# Binding the greasy helix and charged rim of PC4

## The target surface

The target is the C-terminal domain of transcriptional coactivator p15, also called PC4, a protein known for binding single-stranded DNA. The site poses a mixed chemical problem. One target helix offers nonpolar L61, V65, L68 and V76 beside the ring of Y72, and a neighbouring strand adds F34, V37 and F39. Around this greasy ground lie charges of both signs: basic R27 and R35 on the strands, and an acidic tail that includes E89, E90 and E91. A binder has to cover the first without mishandling the second.

Target sequence: MGKGDKPEKKFSTGEISATVWNNKVERDGKPMQFRTVSFQKRYKDNDGEWRESKSLKPADLPKAVLVLNKAYEYLVLKKDRQDNDIVIEEEPIE

Starting binder, a three-helix miniprotein of 86 residues: MSDDELKELLKELIEALKGLIKKLEEEVEKNAGNEDVSEQGEKFIRKGRKFLEKIEKSDKSPEDKIEFLSPAISIFSIALDLFKNS

The predicted pose of the binder on its target:
């Protein structure tokens, strides 16, 4: 469940990205939303086609953790701002 | 959906996230030689533990808590997979 109706937010550094998806479904005739996160390493080859890499280099790991932390902060802060009852105090990671 | 069914689902999701955080802690320790990865991973783990504490102590409805847990589980599952494959 990584791909939804449309991407809501994408955090990228180089070829590494984390995408927040806002999935809209119907349950019992009522619309509802839930968010999922996907992670990808993608690049555009010389022919202009997108390709996905299955392997990470050692230099990719800090970048992968960075984009996941950014996605986490986005989801938590946005939820906390909208809801106010569950506040997770976040320090800047950068 | 009944309150009892929501509470049971909430407990299952909390236990799942706890398990993911524990496994991630183990994988981050295996990568102690990579300071950038270890430092970011440890901060990530601390955020997860704080998040769980707030969820368990909060008087929010089970449905609201589940809504916060879903993306958190997604993120920690991805993080664990990345550390295992590094």
């Amino acid at each position: 469940m990584g791909k939804g109706d449309k991407p809501e937010k994408k955090f990228s550094t180089g070829e590494i990205s984390a995408t927040v998806w806002n999935n809209k479904v119907e349950r019992d005739g009522k619309p509802m939303q839930f968010r999922t996160v996907s992670f990808q390493k993608r690049y555009k080859d010389n022919d202009g086609e997108w390709r996905e890499s299955k392997s990470l280099k050692p230099a990719d790991l800090p970048k992968a953790v960075l984009v996941l932390n950014k996605a986490y902060e986005y989801l938590v802060l946005k939820k906390d701002r909208q809801d106010n009852d569950i506040v997770i105090e976040e320090e800047p990671i950068e | 959906m009944s309150d009892d069914e929501l509470k049971e689902l909430l407990k299952e999701l909390i236990e799942a996230l706890k398990g993911l955080i524990k496994k991630l802690e183990e994988e981050v320790e295996k990568n102690a030689g990579n300071e950038d990865v270890s430092e970011q991973g440890e901060k990530f783990i601390r955020k997860g533990r704080k998040f769980l504490e707030k969820i368990e102590k909060s008087d929010k409805s089970p449905e609201d808590k589940i809504e916060f847990l879903s993306p958190a589980i997604s993120i920690f599952s991805i993080a664990l997979d990345l550390f295992k494959n590094s």

Structures and binding outcomes alike are computed here, and none has been measured. Each variant is compared with the baseline, the best design so far, and its mutations are kept only if it becomes the new baseline. The starting binder has no trustworthy predicted placement on the target, so what its residues touch is unknown at first.

## Binder helices 2 and 3

Q: G41 lies in the binder's helix 2 and D64 in its helix 3, with contacts unknown. What do G41Y, which adds a large aromatic side chain, and D64N, which removes a negative charge, do together?

A: The variant is predicted to bind more weakly, and the baseline stays. The new residues have no reliable placement either, so the contacts offer no explanation.

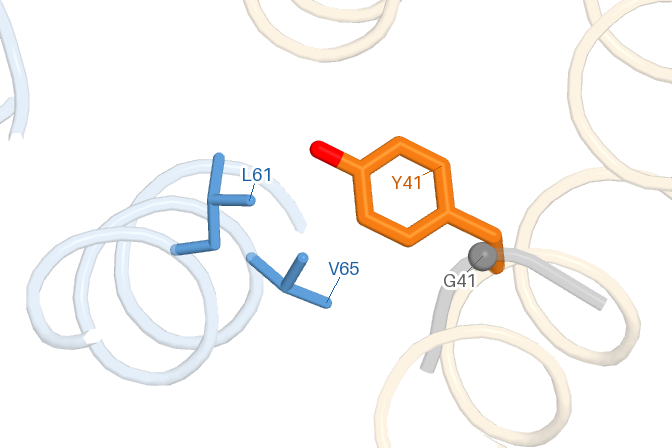
Close-up of G41Y with target residues L61 and V65; the old side chain is gray, the new one orange and the target blue. Throughout, dashed lines are the polar contacts of just the one model drawn; the text follows the consensus of the predictions, so the two can differ.

Q: Two charged residues of binder helix 3 change next. K65R keeps its positive charge, while E67R swaps negative for positive. Neither old residue has a known contact. What follows?

A: This pair is predicted to be damaging and is not kept. No dependable pose shows why. The charge reversal at 67 is the more drastic change and may matter more, but the two are not separated.

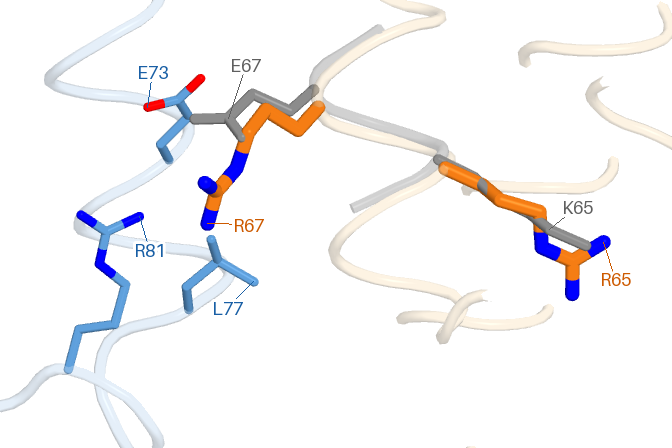
Close-up of E67R and K65R with target residues E73, L77 and R81, the old binder laid onto the new pose.

Q: Four mutations now come together: F44I and K54N in binder helix 2, F68H and L82M in helix 3. The old contacts are still unresolved. How does the variant fare?

A: It is predicted to bind more weakly than the baseline, which stands. The new side chains cannot be placed with confidence. Losing two phenylalanines may cost nonpolar surface, though no single mutation can be blamed.

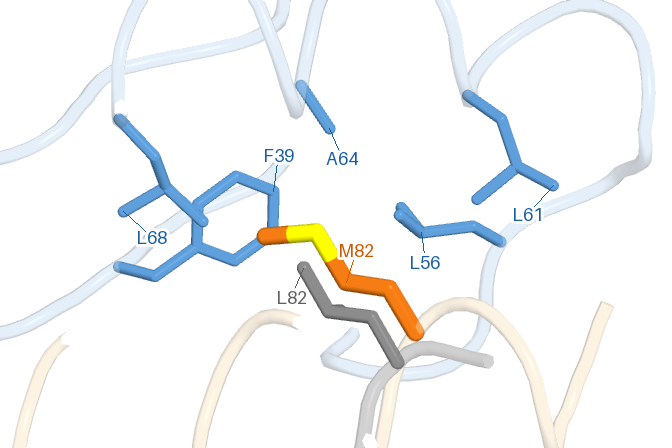
Close-up of L82M with target residues F39, L56, L61, A64 and L68.

Q: What if K47N and K54R in binder helix 2 join K60R in the loop that follows and L82E in helix 3? Again, no contacts are known for the old residues.

A: The prediction is again weaker binding, so nothing is carried forward. The pose remains uncertain. L82E puts a negative charge in place of a greasy side chain, a plausible cost on a largely nonpolar surface, but K47N also removes a positive charge.

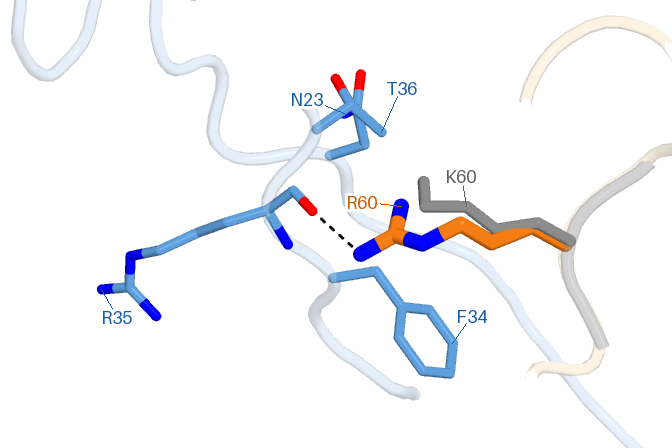
Close-up of K60R with target residues N23, F34, R35 and T36, the old binder laid onto the new pose.

## The polar edge and the greasy centre

Q: F44I returns in helix 2, now with E67Q, S74G and F83S in helix 3 of the binder. The old residues' partners are unknown. Does this company suit it better?

A: No; the variant is predicted to be damaging, and the baseline holds. With no reliable contacts the cause stays open. One candidate is S74G, since glycine tends to loosen a helix.

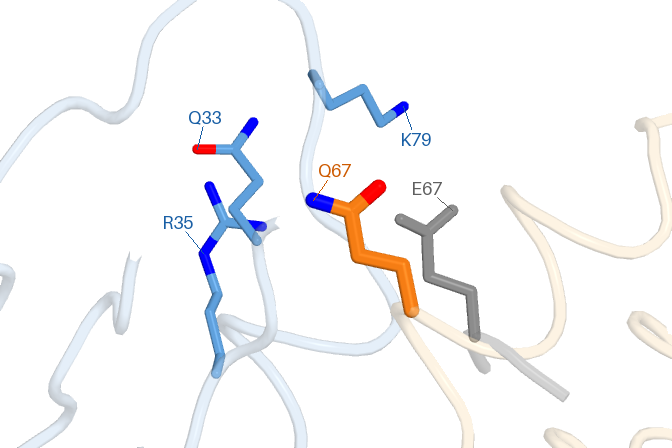
Close-up of E67Q with target residues Q33, R35 and K79.

Q: K54R and K60R reappear as a pair, this time with I78R in binder helix 3. The first two keep their charge; the third replaces a nonpolar side chain with a charged one. None of the three has a known contact. What is the effect?

A: Binding is predicted to weaken, and the baseline is unchanged. The model gives no firm placement, but I78R is the sharpest change in character and so the likeliest burden. The two lysine changes remain untested on their own.

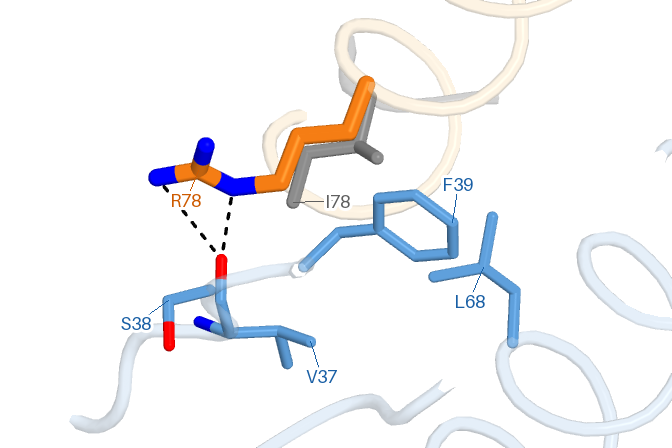
Close-up of I78R with target residues V37, S38, F39 and L68.

Q: Both mutations now fall on phenylalanines of binder helix 2: F44Q brings in a polar amide, and F51I a smaller nonpolar side chain. Their old contacts are unknown. What happens?

A: The variant is predicted to bind more weakly and is set aside. Its contacts are unresolved too. The glutamine may be a poor substitute for a nonpolar ring, but F51I could share the blame.

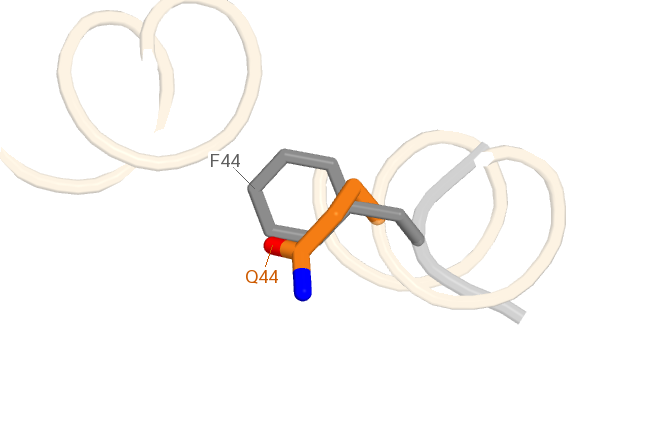
Close-up of F44Q, the old binder laid onto the new pose, with no target residue close enough to be drawn.

Q: V37F enlarges a nonpolar side chain in binder helix 2, and F51L trades a ring for leucine in the same helix. Contacts of the old residues are unknown. How does this pair compare?

A: It is predicted to bind more tightly and becomes the new baseline, now with contacts that can be read. The binder's F37 just reaches target L61, and its L51 lightly meets Y72 and V76. Added greasy surface at 37 may help, yet contacts this slight do not fully account for the gain.

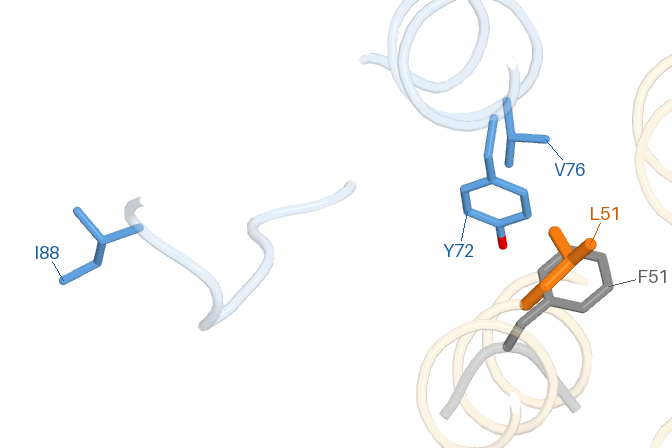
Close-up of F51L with target residues Y72, V76 and I88.

## Around L68 and Y72 of the target helix

Q: In the baseline, the binder's F44 rests against target V65 and L68, and its F68 against V76, K79 and D80. F44M and F68L replace both rings with flexible or smaller nonpolar side chains. What is the result?

A: The double change is predicted to be damaging, and F44 and F68 stay. The confident placement disappears. Giving up two aromatic rings at once may cost too much contact in this setting, which says little about either mutation alone.

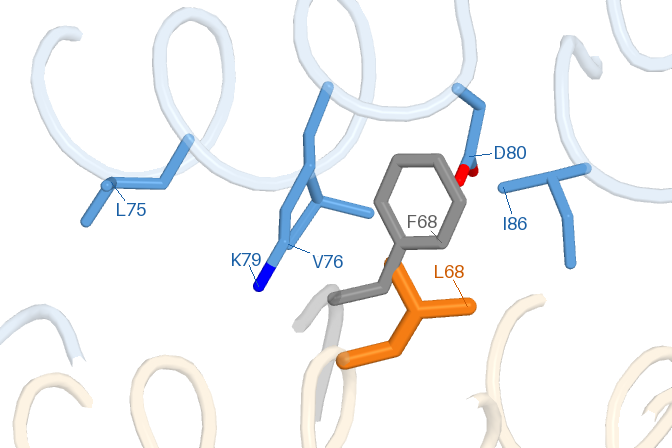
Close-up of F68L with target residues L75, V76, K79, D80 and I86.

Q: Four binder residues change here. E5 in helix 1 sits near target D28, which has the same charge; L51 in helix 2 lightly touches Y72 and V76; in helix 3, F76 lies against Y72 and A79 grazes L68. What do E5D, L51Q, F76L and A79V do?

A: Together they are predicted to weaken binding, so none is kept. The clear pose is lost again. L51Q sets a polar group beside nonpolar V76, one plausible cost among four mixed changes.

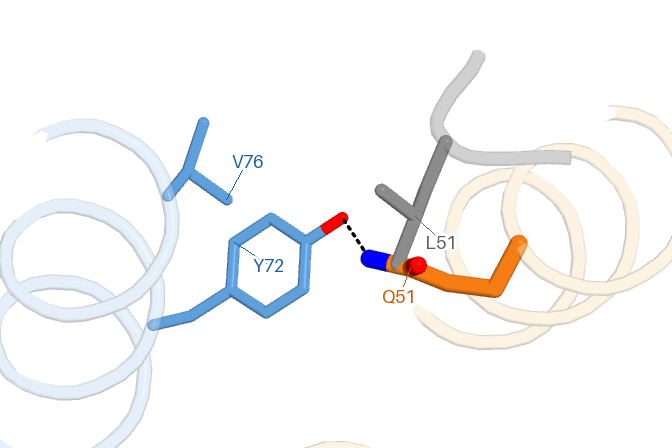
Close-up of L51Q with target residues Y72 and V76.

Q: The binder's F44 still covers target V65 and L68, K50 in helix 2 has no lasting contact, and in helix 3 E63 pairs with K30 through opposite charges while P71 lies on L75. What do F44Y, K50F, E63Q and P71L bring?

A: The variant is predicted to bind far more weakly, and the baseline remains. No new contact can be trusted. F44Y adds a polar hydroxyl to a ring that faces nonpolar neighbours, which may hurt, but four mutations share this large loss.

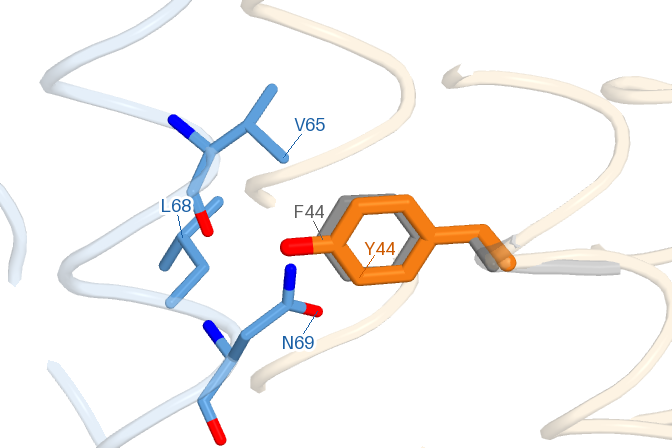
Close-up of F44Y with target residues V65, L68 and N69, the variant laid onto the earlier design's pose.

Q: Q40 in binder helix 2 lies against target V65. I78 in helix 3 is in contact with V37, S38, F39 and L68. Both gain nonpolar character or bulk through Q40I and I78F. Does more grease help?

A: Not in this pair, which is predicted to bind far more weakly and is dropped. The pose is no longer dependable. I78 already meets four target residues, so a larger ring may not fit there; Q40I is not ruled out as a cause.

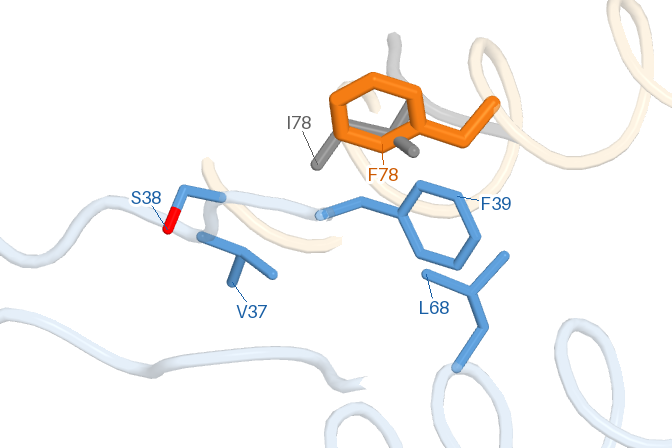
Close-up of I78F with target residues V37, S38, F39 and L68.

## From N69 to the acidic loop

Q: In binder helix 2, K43 makes no lasting contact and K54 only brushes target D80; in helix 3, E63 forms a salt bridge with K30. What do K43M, K54Y and E63D do?

A: The trio is predicted to be advantageous and becomes the new baseline. M43 now packs against target N69, while Y54 and D63 hold no steady contact. The K30 salt bridge is gone, as is F68's contact with D80. The contact from M43 is the only visible gain, so it may contribute, but the credit cannot be assigned.

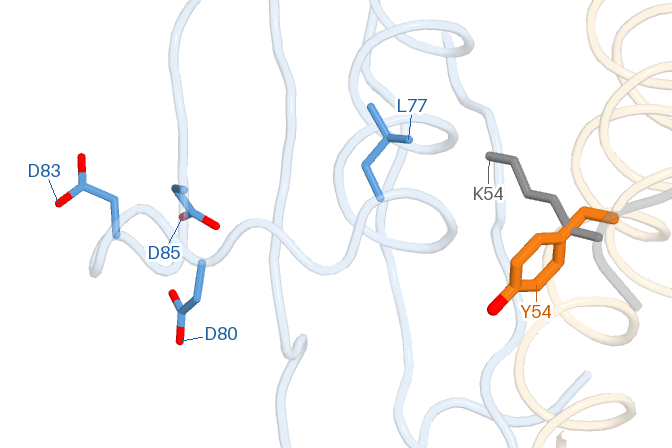
Close-up of K54Y with target residues L77, D80, D83 and D85.

## V76, F39 and the strand

Q: M1, at the binder's start, lies on target R27 and hydrogen-bonds to D28 through its own backbone. F68 in helix 3 makes slight contact with V76. What follows from M1E and F68W?

A: Weaker binding is predicted, and the baseline is retained. W68 does reach V76 and I86, but E1 has no steady contact and M43 loses N69. The larger ring's gains apparently do not repay those losses.

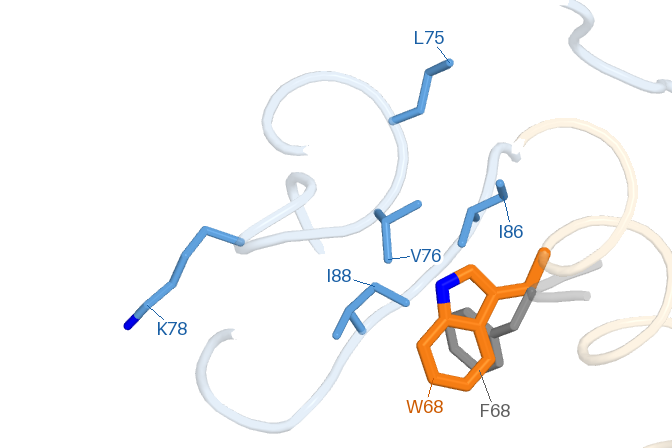
Close-up of F68W with target residues L75, V76, K78, I86 and I88.

Q: Both mutations lie in binder helix 3. A79 lightly touches target L68, and L82 packs against F39, L56 and A64. How do A79I and L82E balance out?

A: The variant is predicted to bind more weakly, and neither mutation is kept. I79 gains V65 and a fuller contact with L68, and K47 gains a hydrogen bond to N69. E82, however, keeps only L56. A charged acid suits this nonpolar pocket poorly, which probably outweighs the gains.

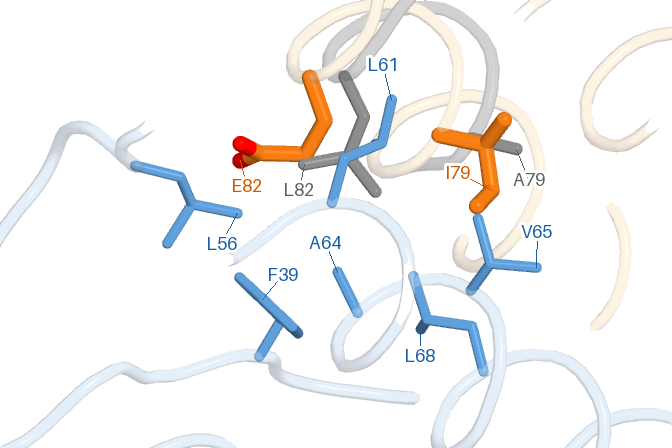
Close-up of L82E and A79I with target residues F39, L56, L61, A64, V65 and L68.

Q: The side chain of S70, in binder helix 3, hydrogen-bonds to the backbone of target R35, while A72 nearby has no lasting contact. What happens with S70I and A72V?

A: This variant is predicted to bind more tightly and is the new baseline. I70 gives up the hydrogen bond and packs on F34; V72 reaches Y72. Elsewhere K47 hydrogen-bonds to N69 and K60 meets D83, though S74 leaves T36. The added nonpolar contact may more than cover the lost hydrogen bond.

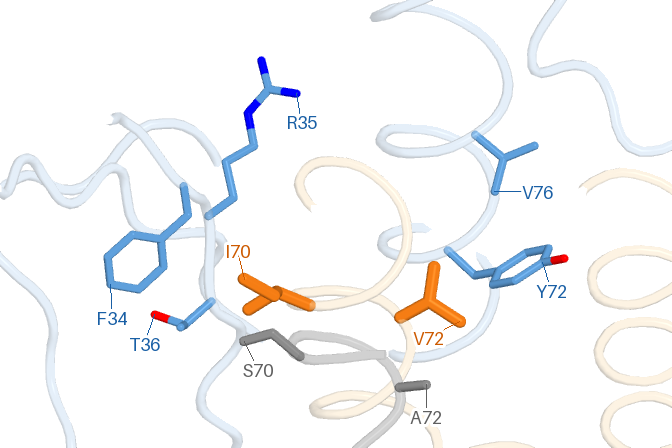
Close-up of S70I and A72V with target residues F34, R35, T36, Y72 and V76.

## The length of the target helix

Q: F44M is back, this time beside A79L. The binder's F44 covers target V65 and L68; A79 only grazes L68. What does this pairing do?

A: It is predicted to be advantageous and replaces the baseline. M44 shifts to N69 and Y72, while L79 packs on V65 and L68. K47 also gains a salt bridge with E73, although K60 loses D83 and L82 loses L56. Leucine at 79 seems to take over the nonpolar ground that F44 covered, so the two mutations may work as a pair.

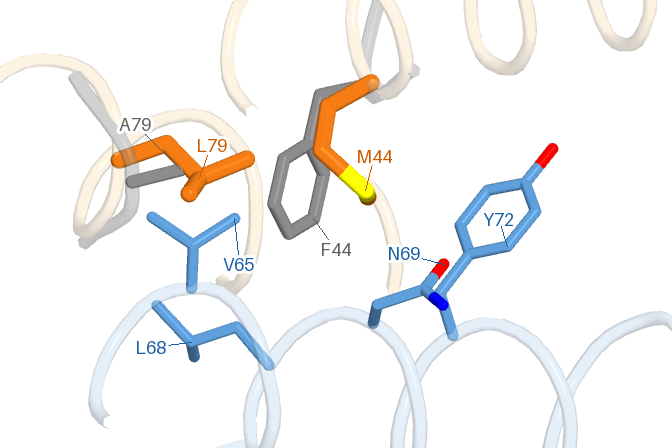
Close-up of F44M and A79L with target residues V65, L68, N69 and Y72.

Q: D36 and E39 in binder helix 2 make no steady contact. In helix 3, F68 grazes target L75, and I75 packs on V37, A71 and Y72. What do D36L, E39R, F68L and I75V achieve?

A: Together they are predicted to bind more tightly, and all four are kept. L36 packs on P62, R39 comes within light reach of E94, and L68 packs on V76. V75 retains only V37, so that mutation looks tolerated at best. Replacing two acids with a nonpolar and a basic residue may suit P62 and the acidic tail, but the share of each is unknown.

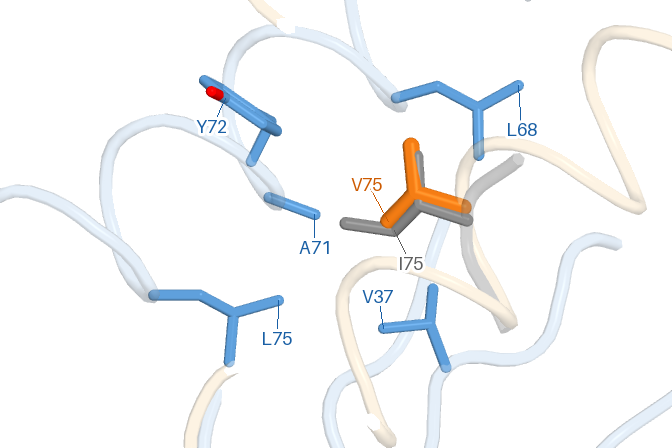
Close-up of I75V with target residues V37, L68, A71, Y72 and L75.

This variant is the overall best. It is predicted to bind far more tightly than the starting binder, and its modelled interface is confident.

Final binder: MSDDELKELLKELIEALKGLIKKLEEEVEKNAGNELFSRQGEMMIRKGRKLLEYIEKSDKSPDDKIELLIPVISVFSILLDLFKNS

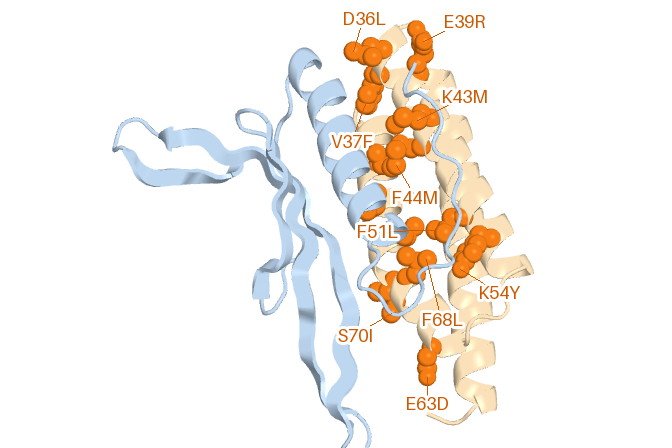
The whole final complex, target pale blue and binder pale orange, with the side chains that differ from the start as orange spheres.

## What this target wants from a binder

The predictions favor a nonpolar face along the target helix. In the final model, binder L36 and F37 cover P62, L61 and V65, L79 covers V65 and L68, and V72 and F76 meet Y72. At 79, leucine appears in a gain while valine and isoleucine appear only in losses, always with other mutations. Position 44 depends on its surroundings: methionine fails beside F68L but succeeds beside A79L, whereas isoleucine, glutamine and tyrosine appear only in weaker variants.

Against the strand, medium-sized nonpolar side chains look best. I70 meets F34, V75 meets V37, and I78 spans V37, S38, F39 and L68. Arginine and phenylalanine at 78 both accompany losses, so added charge or bulk there is a risk. L82 lies on F39 and A64, and both variants with glutamate there are predicted to be weaker.

Charge belongs at the edges, matched to its partner. Binder R46, K47, K50 and K60 form modelled salt bridges with acidic target residues, and E67 pairs with R35. Variants that remove or reverse the charge at 67 are predicted to be weaker, as are those with K47N or K50F, though never in isolation. Y54 adds contact with D85, I86 and I88, and M43 with N69 and I93.

What to avoid, then, is an acid in the nonpolar centre, a larger side chain at 78, and the loss of basic residues facing the acidic tail. Position 68 stays less certain: leucine occurs in both a weaker and a stronger variant, and histidine and tryptophan only in weaker ones. Since every variant combines mutations, these are leanings of the predictions, best tested one mutation at a time.